The binder covered a mostly polar patch on a bacterial nuclear transport factor 2 family protein. On one side lay a partly helical stretch rich in charged residues, and on the other a loop that presented a leucine between two aspartates.

Target sequence: MRLAYRVPLLAAALLLSACASQGPEPIPAQSAELEIESIETVIRNQAEAWNRGDIDAFMEGYLRSPELRFASGGTVTHGFEPTLSRYKDRYDTRTAMGTLSFTELETVLLSEDAAVVHGRWQLARDLDAPSGLFTLVFRKISGDWQIISDTTTSAN

Starting minibinder, 65 residues: SPDREAENAELAKLSDDDLVDYFGEPFFGDRFNPEKRRKLRAVIKEARENGELAKLFKYLRRRRN

Predicted starting complex, target first:
């Protein structure tokens, strides 16, 4: 019970500064709106890059690290370079790339430097229109929001 | 793979109409219809003109696998 920690009043300032076991501080509403816009801008920039055929620019939304995780189609890929290669292999022609759109975005700030985005992806292609759901985990690293984990499904 | 490269080389010798017949039903299944046939032929024609048939064959095969 937090009331049991009231005994050391002389350590109250230390407890406030040393309360590492407490959850993160609430994010102010105005700052949260700016962070959400920054995060969703990363995603919009990815769609713009995709729609000009630029997979390298699309990948700029992802963490450049061996720690990056990408899961889709029952396969997990670890690392930025293997994920880039996976995208280039799967989408090696404009016919396969189609036109990407994102809808149903739900951004949840977990802390000042962590967020989750849920959404729906769709490709408009000459021959078909595949779609699915995704969940992205973002971290803010050196002032930039970057995708550290991407789990993407296909509806069909 | 060498097997896939050889298969692509043989398919590339076929006409656009023959390629439509080869890929149409396997790719579209029961949804293969005159509109899908026209779209597939146009995509094949453009890929042949741009030297991208092998990439298109890879894309079309995803339904067959």
């Amino acid at each position: 019970m937090r009331l049991a920690y009231r005994v050391p009043l002389l350590a109250a300032a230390l407890l406030l500064s040393a309360c590492a076991s407490q959850g993160p501080e609430p994010i102010p509403a105005q700052s949260a709106e700016l962070e959400i816009e920054s995060i969703e801008t990363v995603i919009r920039n990815q769609a713009e890059a995709w729609n000009r055929g630029d997979i390298d620019a699309f990948m700029e939304g992802y963490l450049r690290s061996p720690e990056l995780r990408f899961a889709s189609g029952g396969t997990v890929t670890h690392g930025f370079e293997p994920t880039l290669s996976r995208y280039k292999d799967r989408y090696d022609t404009r016919t396969a790339m189609g036109t990407l759109s994102f809808t149903e975005l739900e951004t949840v700030l977990l802390s000042e430097d962590a967020a989750v985005v849920h959404g729906r992806w769709q490709l408009a292609r000459d021959l078909d229109a595949p779609s699915g759901l995704f969940t992205l985990v973002f971290r803010k690293i050196s002032g930039d929001w970057q995708i550290i984990s991407d789990t993407t499904t296909s509806a069909n | 793979s060498p097997d896939r490269e050889a298969e692509n080389a043989e398919l590339a010798k076929l006409s656009d109409d023959d390629l439509v017949d080869y890929f149409g039903e396997p790719f579209f299944g029961d949804r293969f219809n005159p509109e899908k046939r026209r779209k597939l032929r146009a995509v094949i024609k453009e890929a042949r003109e741009n030297g991208e048939l092998a990439k298109l064959f890879k894309y079309l095969r995803r339904r067959r696998n």

At the start, the binder's Phe27, Phe28, Leu40 and Val43 gathered around that leucine, target Leu127. From the binder's fourth helix, Lys55, Lys58, Tyr59 and Arg62 met the target between Asp89 and Ala96, with Tyr59 also reaching target Arg125 and Asp128. All structures and outcomes here were computed, not measured. Each trial was compared with the template, the best design up to that point.

## Trial 1: L40F/Y59L/R62W

My guess from the prediction is that L40F/Y59L/R62W greatly weakened binding. In the template, binder Leu40 rested against target Leu127, and binder Tyr59 hydrogen-bonded to target Arg125 and Asp128. The swaps removed the tyrosine hydroxyl and put bulky rings at positions 40 and 62. The variant could not be placed reliably, and no single swap could be blamed.

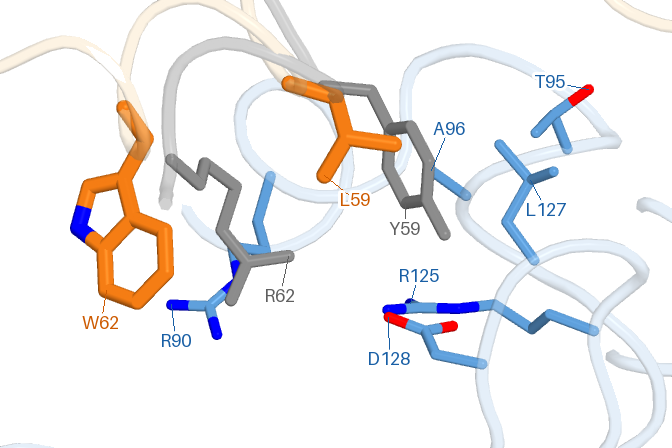
Y59L and R62W are laid onto the template's pose near target Arg90, Arg125 and Asp128, with old side chains gray, new ones orange and target residues blue. Each close-up shows one of several predicted models, with close polar atoms joined by dashes; some don't hold up in repeat predictions, and the text doesn't count them.

## Trial 2: K55R/R62W

The modeling suggested that K55R/R62W loosened binding relative to the template. Binder Lys55 had lain against target Asp92 and Thr93, hydrogen-bonding to the Asp92 backbone, while binder Arg62 leaned on target Arg90. The charge at position 55 survived, but the broader side chains may have fitted poorly. Their contacts remained uncertain.

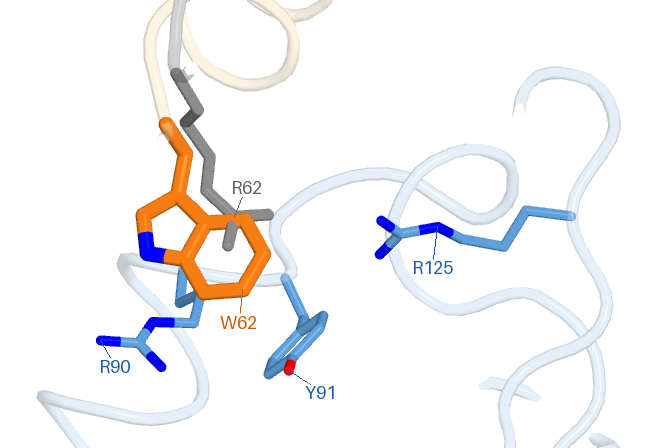
R62W is shown with target Arg90, Tyr91 and Arg125.

## Trial 3: F27W/V43F/L60F

Put simply, F27W/V43F/L60F was predicted to make the binder stick far less tightly. All three binder positions bordered target Leu127, though Leu60 only grazed it. Enlarging them together may have crowded the space for that leucine, but there was no dependable pose to confirm this.

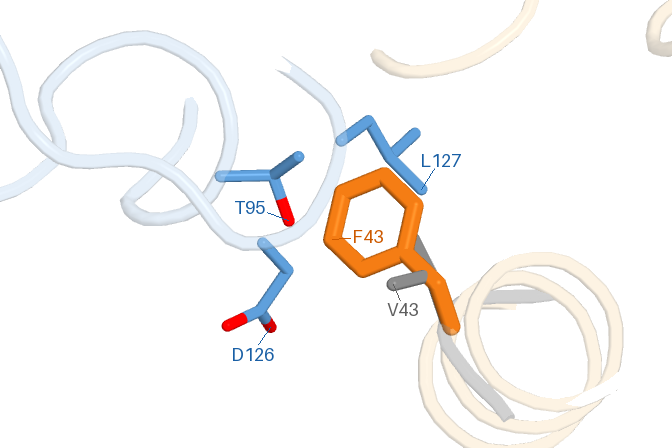
V43F is overlaid on the template's pose beside target Thr95, Asp126 and Leu127.

## Trial 4: R62K

My reading of the prediction is that R62K weakened binding. Binder Arg62 had sat near the like charges of target Arg90 and Arg125. Lysine kept that charge but lacked the flat guanidinium group that lets arginines stack, so it may have retained the repulsion while losing the packing. Its placement was unresolved.

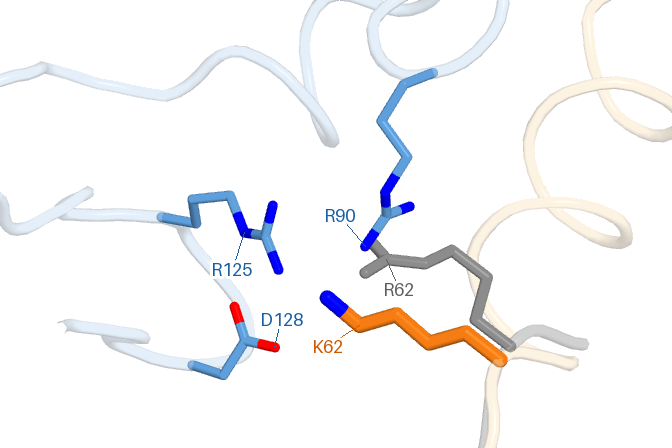
R62K appears with target Arg90, Arg125 and Asp128.

## Trial 5: R62A

The modeled complex suggested that R62A loosened binding. Alanine removed the positive charge beside target Arg90 and Arg125, but made no lasting contact of its own. The packing against Arg90 was apparently worth more than the relief from repulsion.

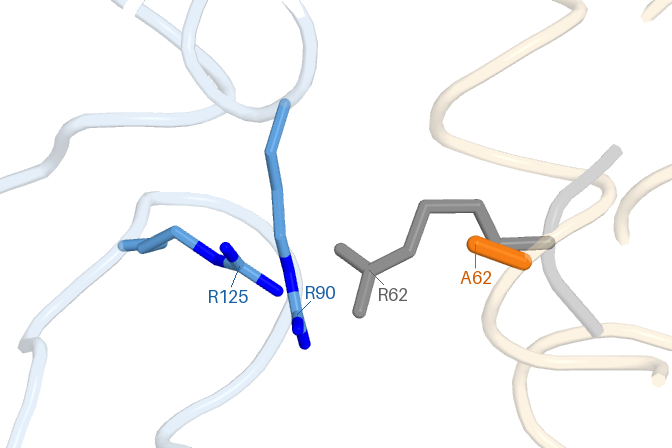
R62A is drawn with target Arg90 and Arg125.

## Trial 6: Y59H/R64K

In short, Y59H/R64K was predicted to make the binder hold much less tightly. Binder Tyr59 had covered target Thr95, Ala96 and Arg125, whereas binder Arg64, in the terminal loop, had no stable partner. Histidine shortened the reach of position 59, but without a trustworthy pose the contacts could not explain the loss.

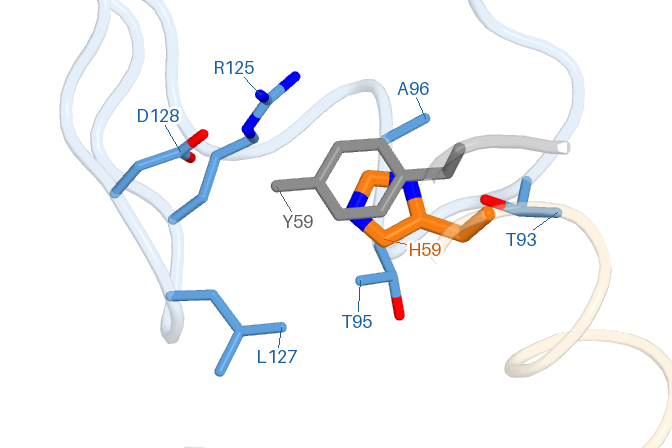
Y59H is shown among target Thr95, Ala96, Arg125 and Asp128.

## Trial 7: K36M/R63I

My guess from the model is that K36M/R63I strengthened binding. Neither original residue had engaged the target consistently. Now Met36, on the binder's third helix, settled against target Leu127, and Ile63, on the fourth, against target Asp128. Binder Arg31 gained a hydrogen bond to the Leu127 backbone, while binder Phe27 and Val43 lost touch with that leucine. Nonpolar side chains plausibly suited this loop better than the charged ones, though neither swap was tested alone. The variant became the template.

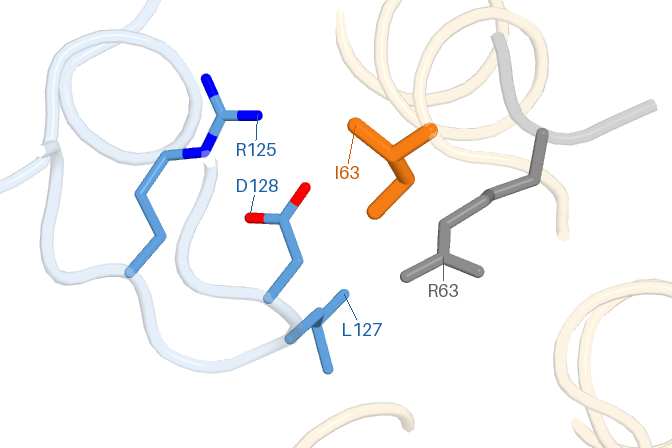
R63I is shown near target Arg125, Leu127 and Asp128, with the old binder laid onto the new pose.

## Trial 8: R62E

The modeled complex indicated that R62E loosened binding compared with the new template. A glutamate might have paired with target Arg90, yet it only brushed that residue and formed no salt bridge. As with alanine, lost packing was the likely cost.

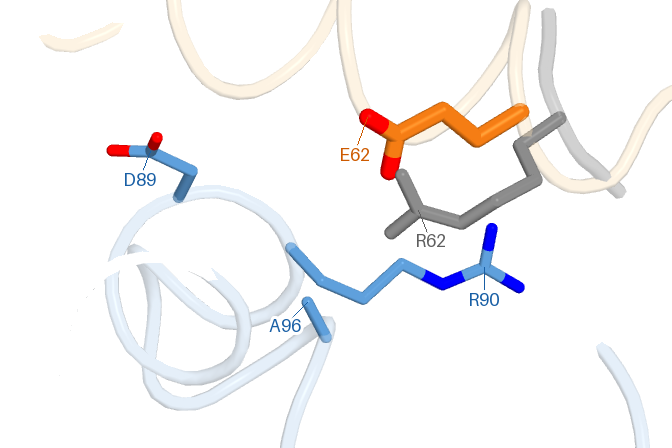
R62E appears with target Asp89, Arg90 and Ala96.

## Trial 9: K55F/Y59F/R62Q

Put simply, K55F/Y59F/R62Q was expected to make the binder stick far less tightly. The swaps stripped the fourth helix of a positive charge near target Asp92, the hydroxyl suited to target Arg125 and Asp128, and the arginine against target Arg90. The helix may have become a poor match for such a charged surface, although no reliable arrangement emerged.

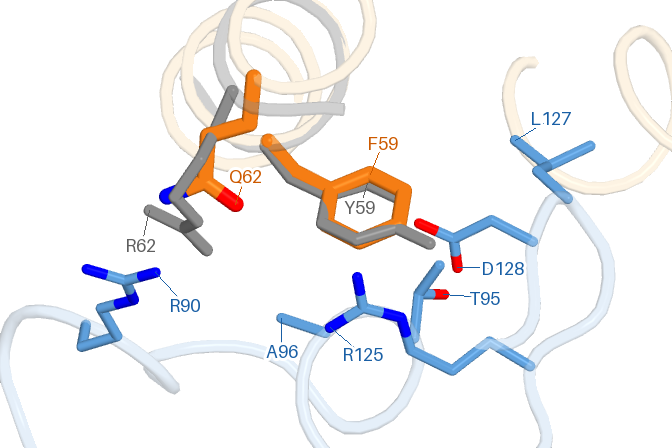
Y59F and R62Q are overlaid on the template's pose near target Arg90, Ala96, Arg125 and Asp128.

## Trial 10: Y59H

I take the prediction to mean that Y59H strengthened binding. Histidine stayed against target Ala96 and Arg125, giving up the tyrosine's contact with target Thr95 and its hydrogen bonds to Arg125 and Asp128. Those losses did not explain the gain, though the smaller polar ring may have fitted more easily. The same swap had fared badly in trial 6, so either R64K or the older template presumably mattered there. His59 was carried forward.

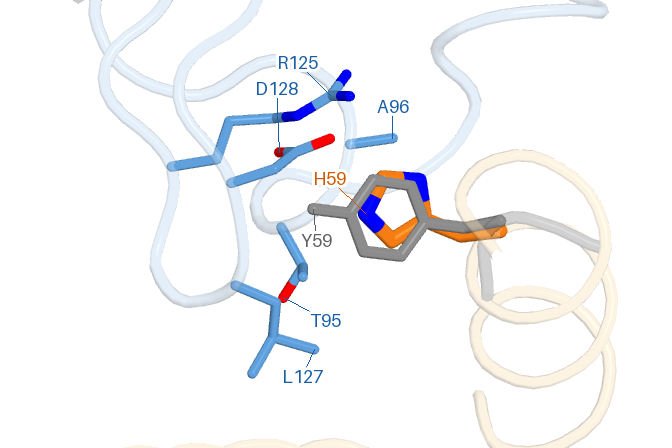
Y59H is drawn with target Thr95, Ala96, Arg125 and Asp128.

## Trial 11: M36G

The modeled complex suggested that M36G loosened binding. Binder Met36 had lain against target Leu127, and glycine left no side chain to do so. This supported a role for the methionine's hydrophobic contact, although glycine may also have destabilized the third helix.

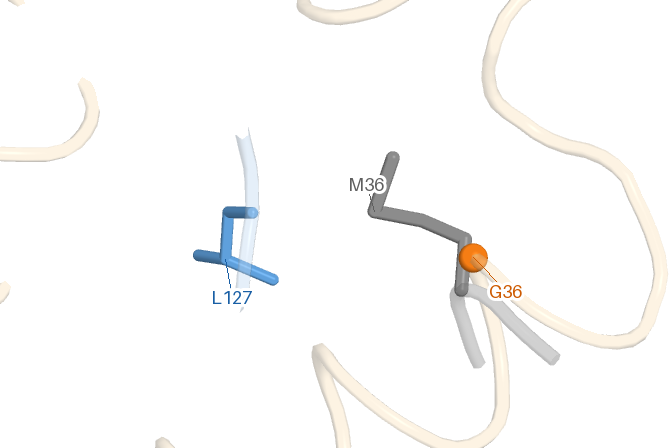
M36G is shown beside target Leu127.

## Trial 12: F28L

In plain terms, F28L was predicted to make the binder stick more tightly. Phe28, on the binder's second helix, had touched target Leu127, while its replacement made no persistent contact. The contacts gave no clear reason for the benefit, but removing the ring perhaps let neighboring side chains settle better. Leu28 joined the template.

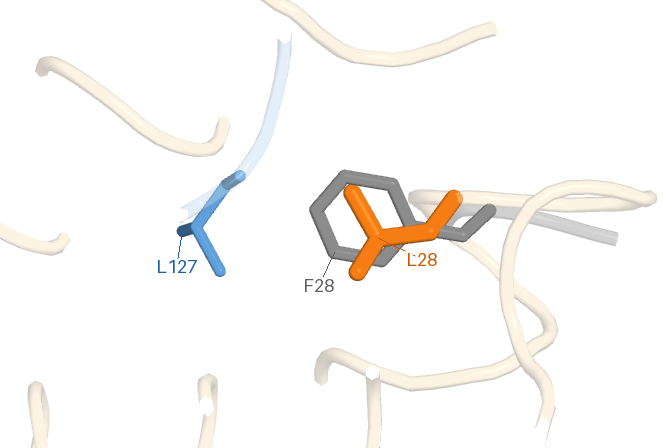
F28L appears with target Leu127.

## Trial 13: D3A/L28F/H59Y

My guess from the model is that D3A/L28F/H59Y weakened binding. Binder Phe28 regained target Leu127, and binder Tyr59 recovered its hydrogen bonds to target Arg125 and Asp128. Position 3, on the first helix, stayed out of the interface. Undoing the two preceding gains probably caused the decline, even though it restored contacts.

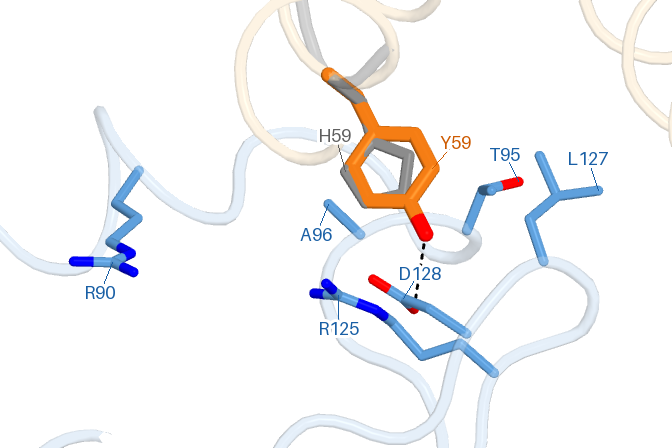
H59Y is shown with target Thr95, Ala96, Arg125 and Asp128.

## Trial 14: V43N/R62D

The modeled complex suggested that V43N/R62D left binding about the same. Binder Val43 had rested on target Thr95 and Asp126, and asparagine instead hydrogen-bonded to Asp126. Binder Asp62, unlike the earlier glutamate, stayed against target Arg90 and formed a salt bridge with it. Elsewhere, binder Leu60 met target Leu127, but binder Lys58 lost its salt bridge to target Asp89. Gains and losses may have canceled, and the template was kept.

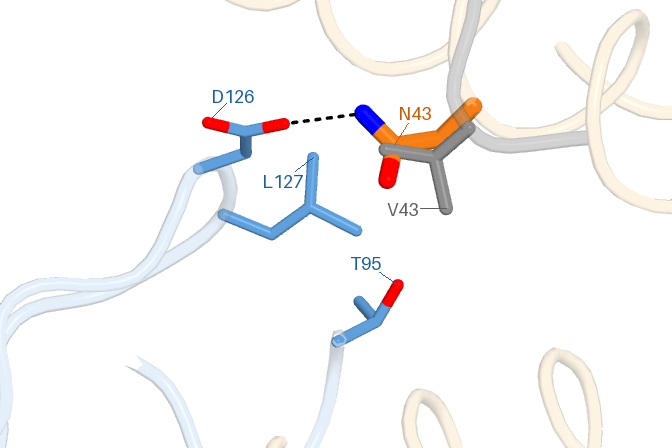
V43N is drawn with target Thr95, Asp126 and Leu127.

## Trial 15: D3A/K39R/N50K

Put simply, D3A/K39R/N50K was predicted to make the binder hold more tightly. Binder Arg39 only skimmed target Asp126 and Leu127, as the lysine had, and positions 3 and 50 had no regular target partner before or after. The contacts did not account for the improvement. All three swaps were carried forward.

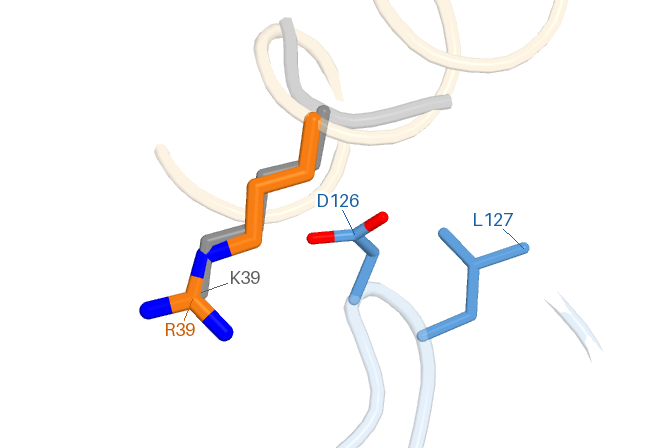
K39R is shown near target Asp126 and Leu127.

## Trial 16: R39I/H59I/R62V

My reading of the prediction is that R39I/H59I/R62V sharply weakened binding. Binder His59 had sat against target Ala96 and Arg125, and binder Arg62 against target Arg90, with Arg39 at the rim. The replacements were nonpolar and beta-branched, which may have suited neither the charged surface nor the binder's helices. How the variant would dock was unclear.

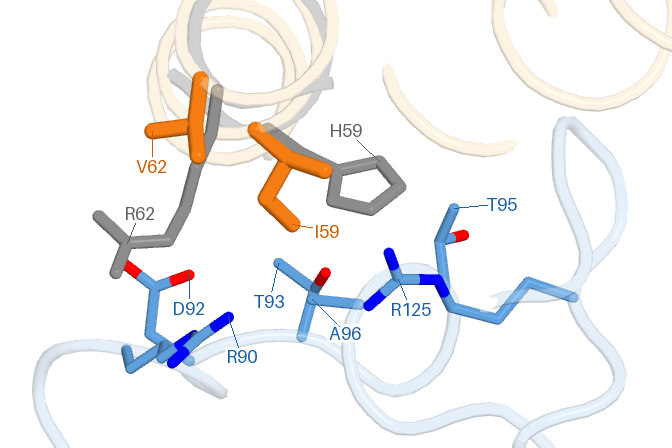
H59I and R62V are laid onto the template's pose near target Arg90, Ala96 and Arg125.

## Trial 17: H59Y

The modeled complex suggested that H59Y loosened binding. Tyrosine kept the histidine's contacts with target Ala96 and Arg125, reached target Thr95 again and restored the hydrogen bonds to Arg125 and Asp128. This isolated reversal agreed with trial 10, though the contacts again left the preference for histidine unexplained.

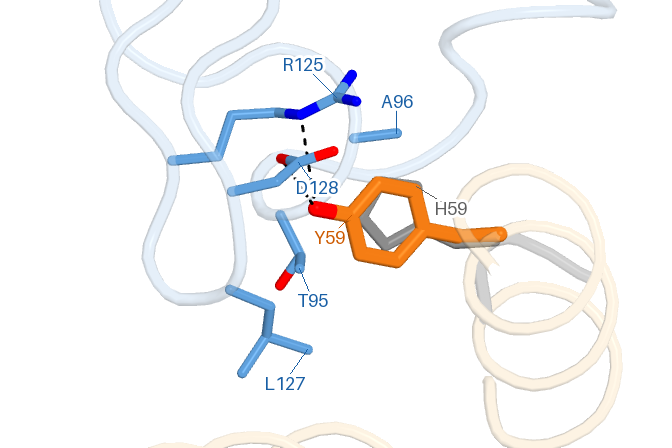
H59Y appears among target Thr95, Ala96, Arg125 and Asp128.

## The final design

The best design came from trial 15 and carried D3A/F28L/K36M/K39R/N50K/Y59H/R63I. It was predicted to bind far better than the starting design, and its interface was modeled with confidence.

Final sequence: SPAREAENAELAKLSDDDLVDYFGEPFLGDRFNPEMRRRLRAVIKEAREKGELAKLFKHLRRIRN

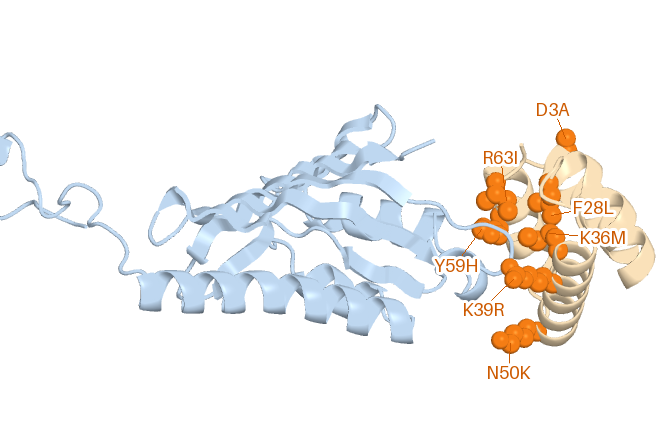
The final complex shows the target in pale blue and the binder in pale orange, with side chains changed from the start as orange spheres.

## What this target wanted

The predictions favored aliphatic side chains around target Leu127, supplied by binder Met36, Leu40, Leu60 and Ile63, with binder Arg31 hydrogen-bonding to its backbone and binder Val43 against target Asp126. At binder position 28, leucine did better than phenylalanine.

Along the fourth helix, the favored design stayed polar: Lys55 lay against target Asp92 and Thr93, and Lys58 paired with target Asp89 and Asp92. Once Met36 and Ile63 were present, histidine outperformed tyrosine at position 59, facing target Ala96 and Arg125. Position 62 seemed to need a side chain that stayed against target Arg90. Arginine served despite its charge, and aspartate broke even when accompanied by V43N.

The predictions disfavored removing the Met36 side chain, putting lysine, alanine or glutamate at position 62, adding several large aromatics around target Leu127, and combinations that made the fourth helix's polar contacts hydrophobic.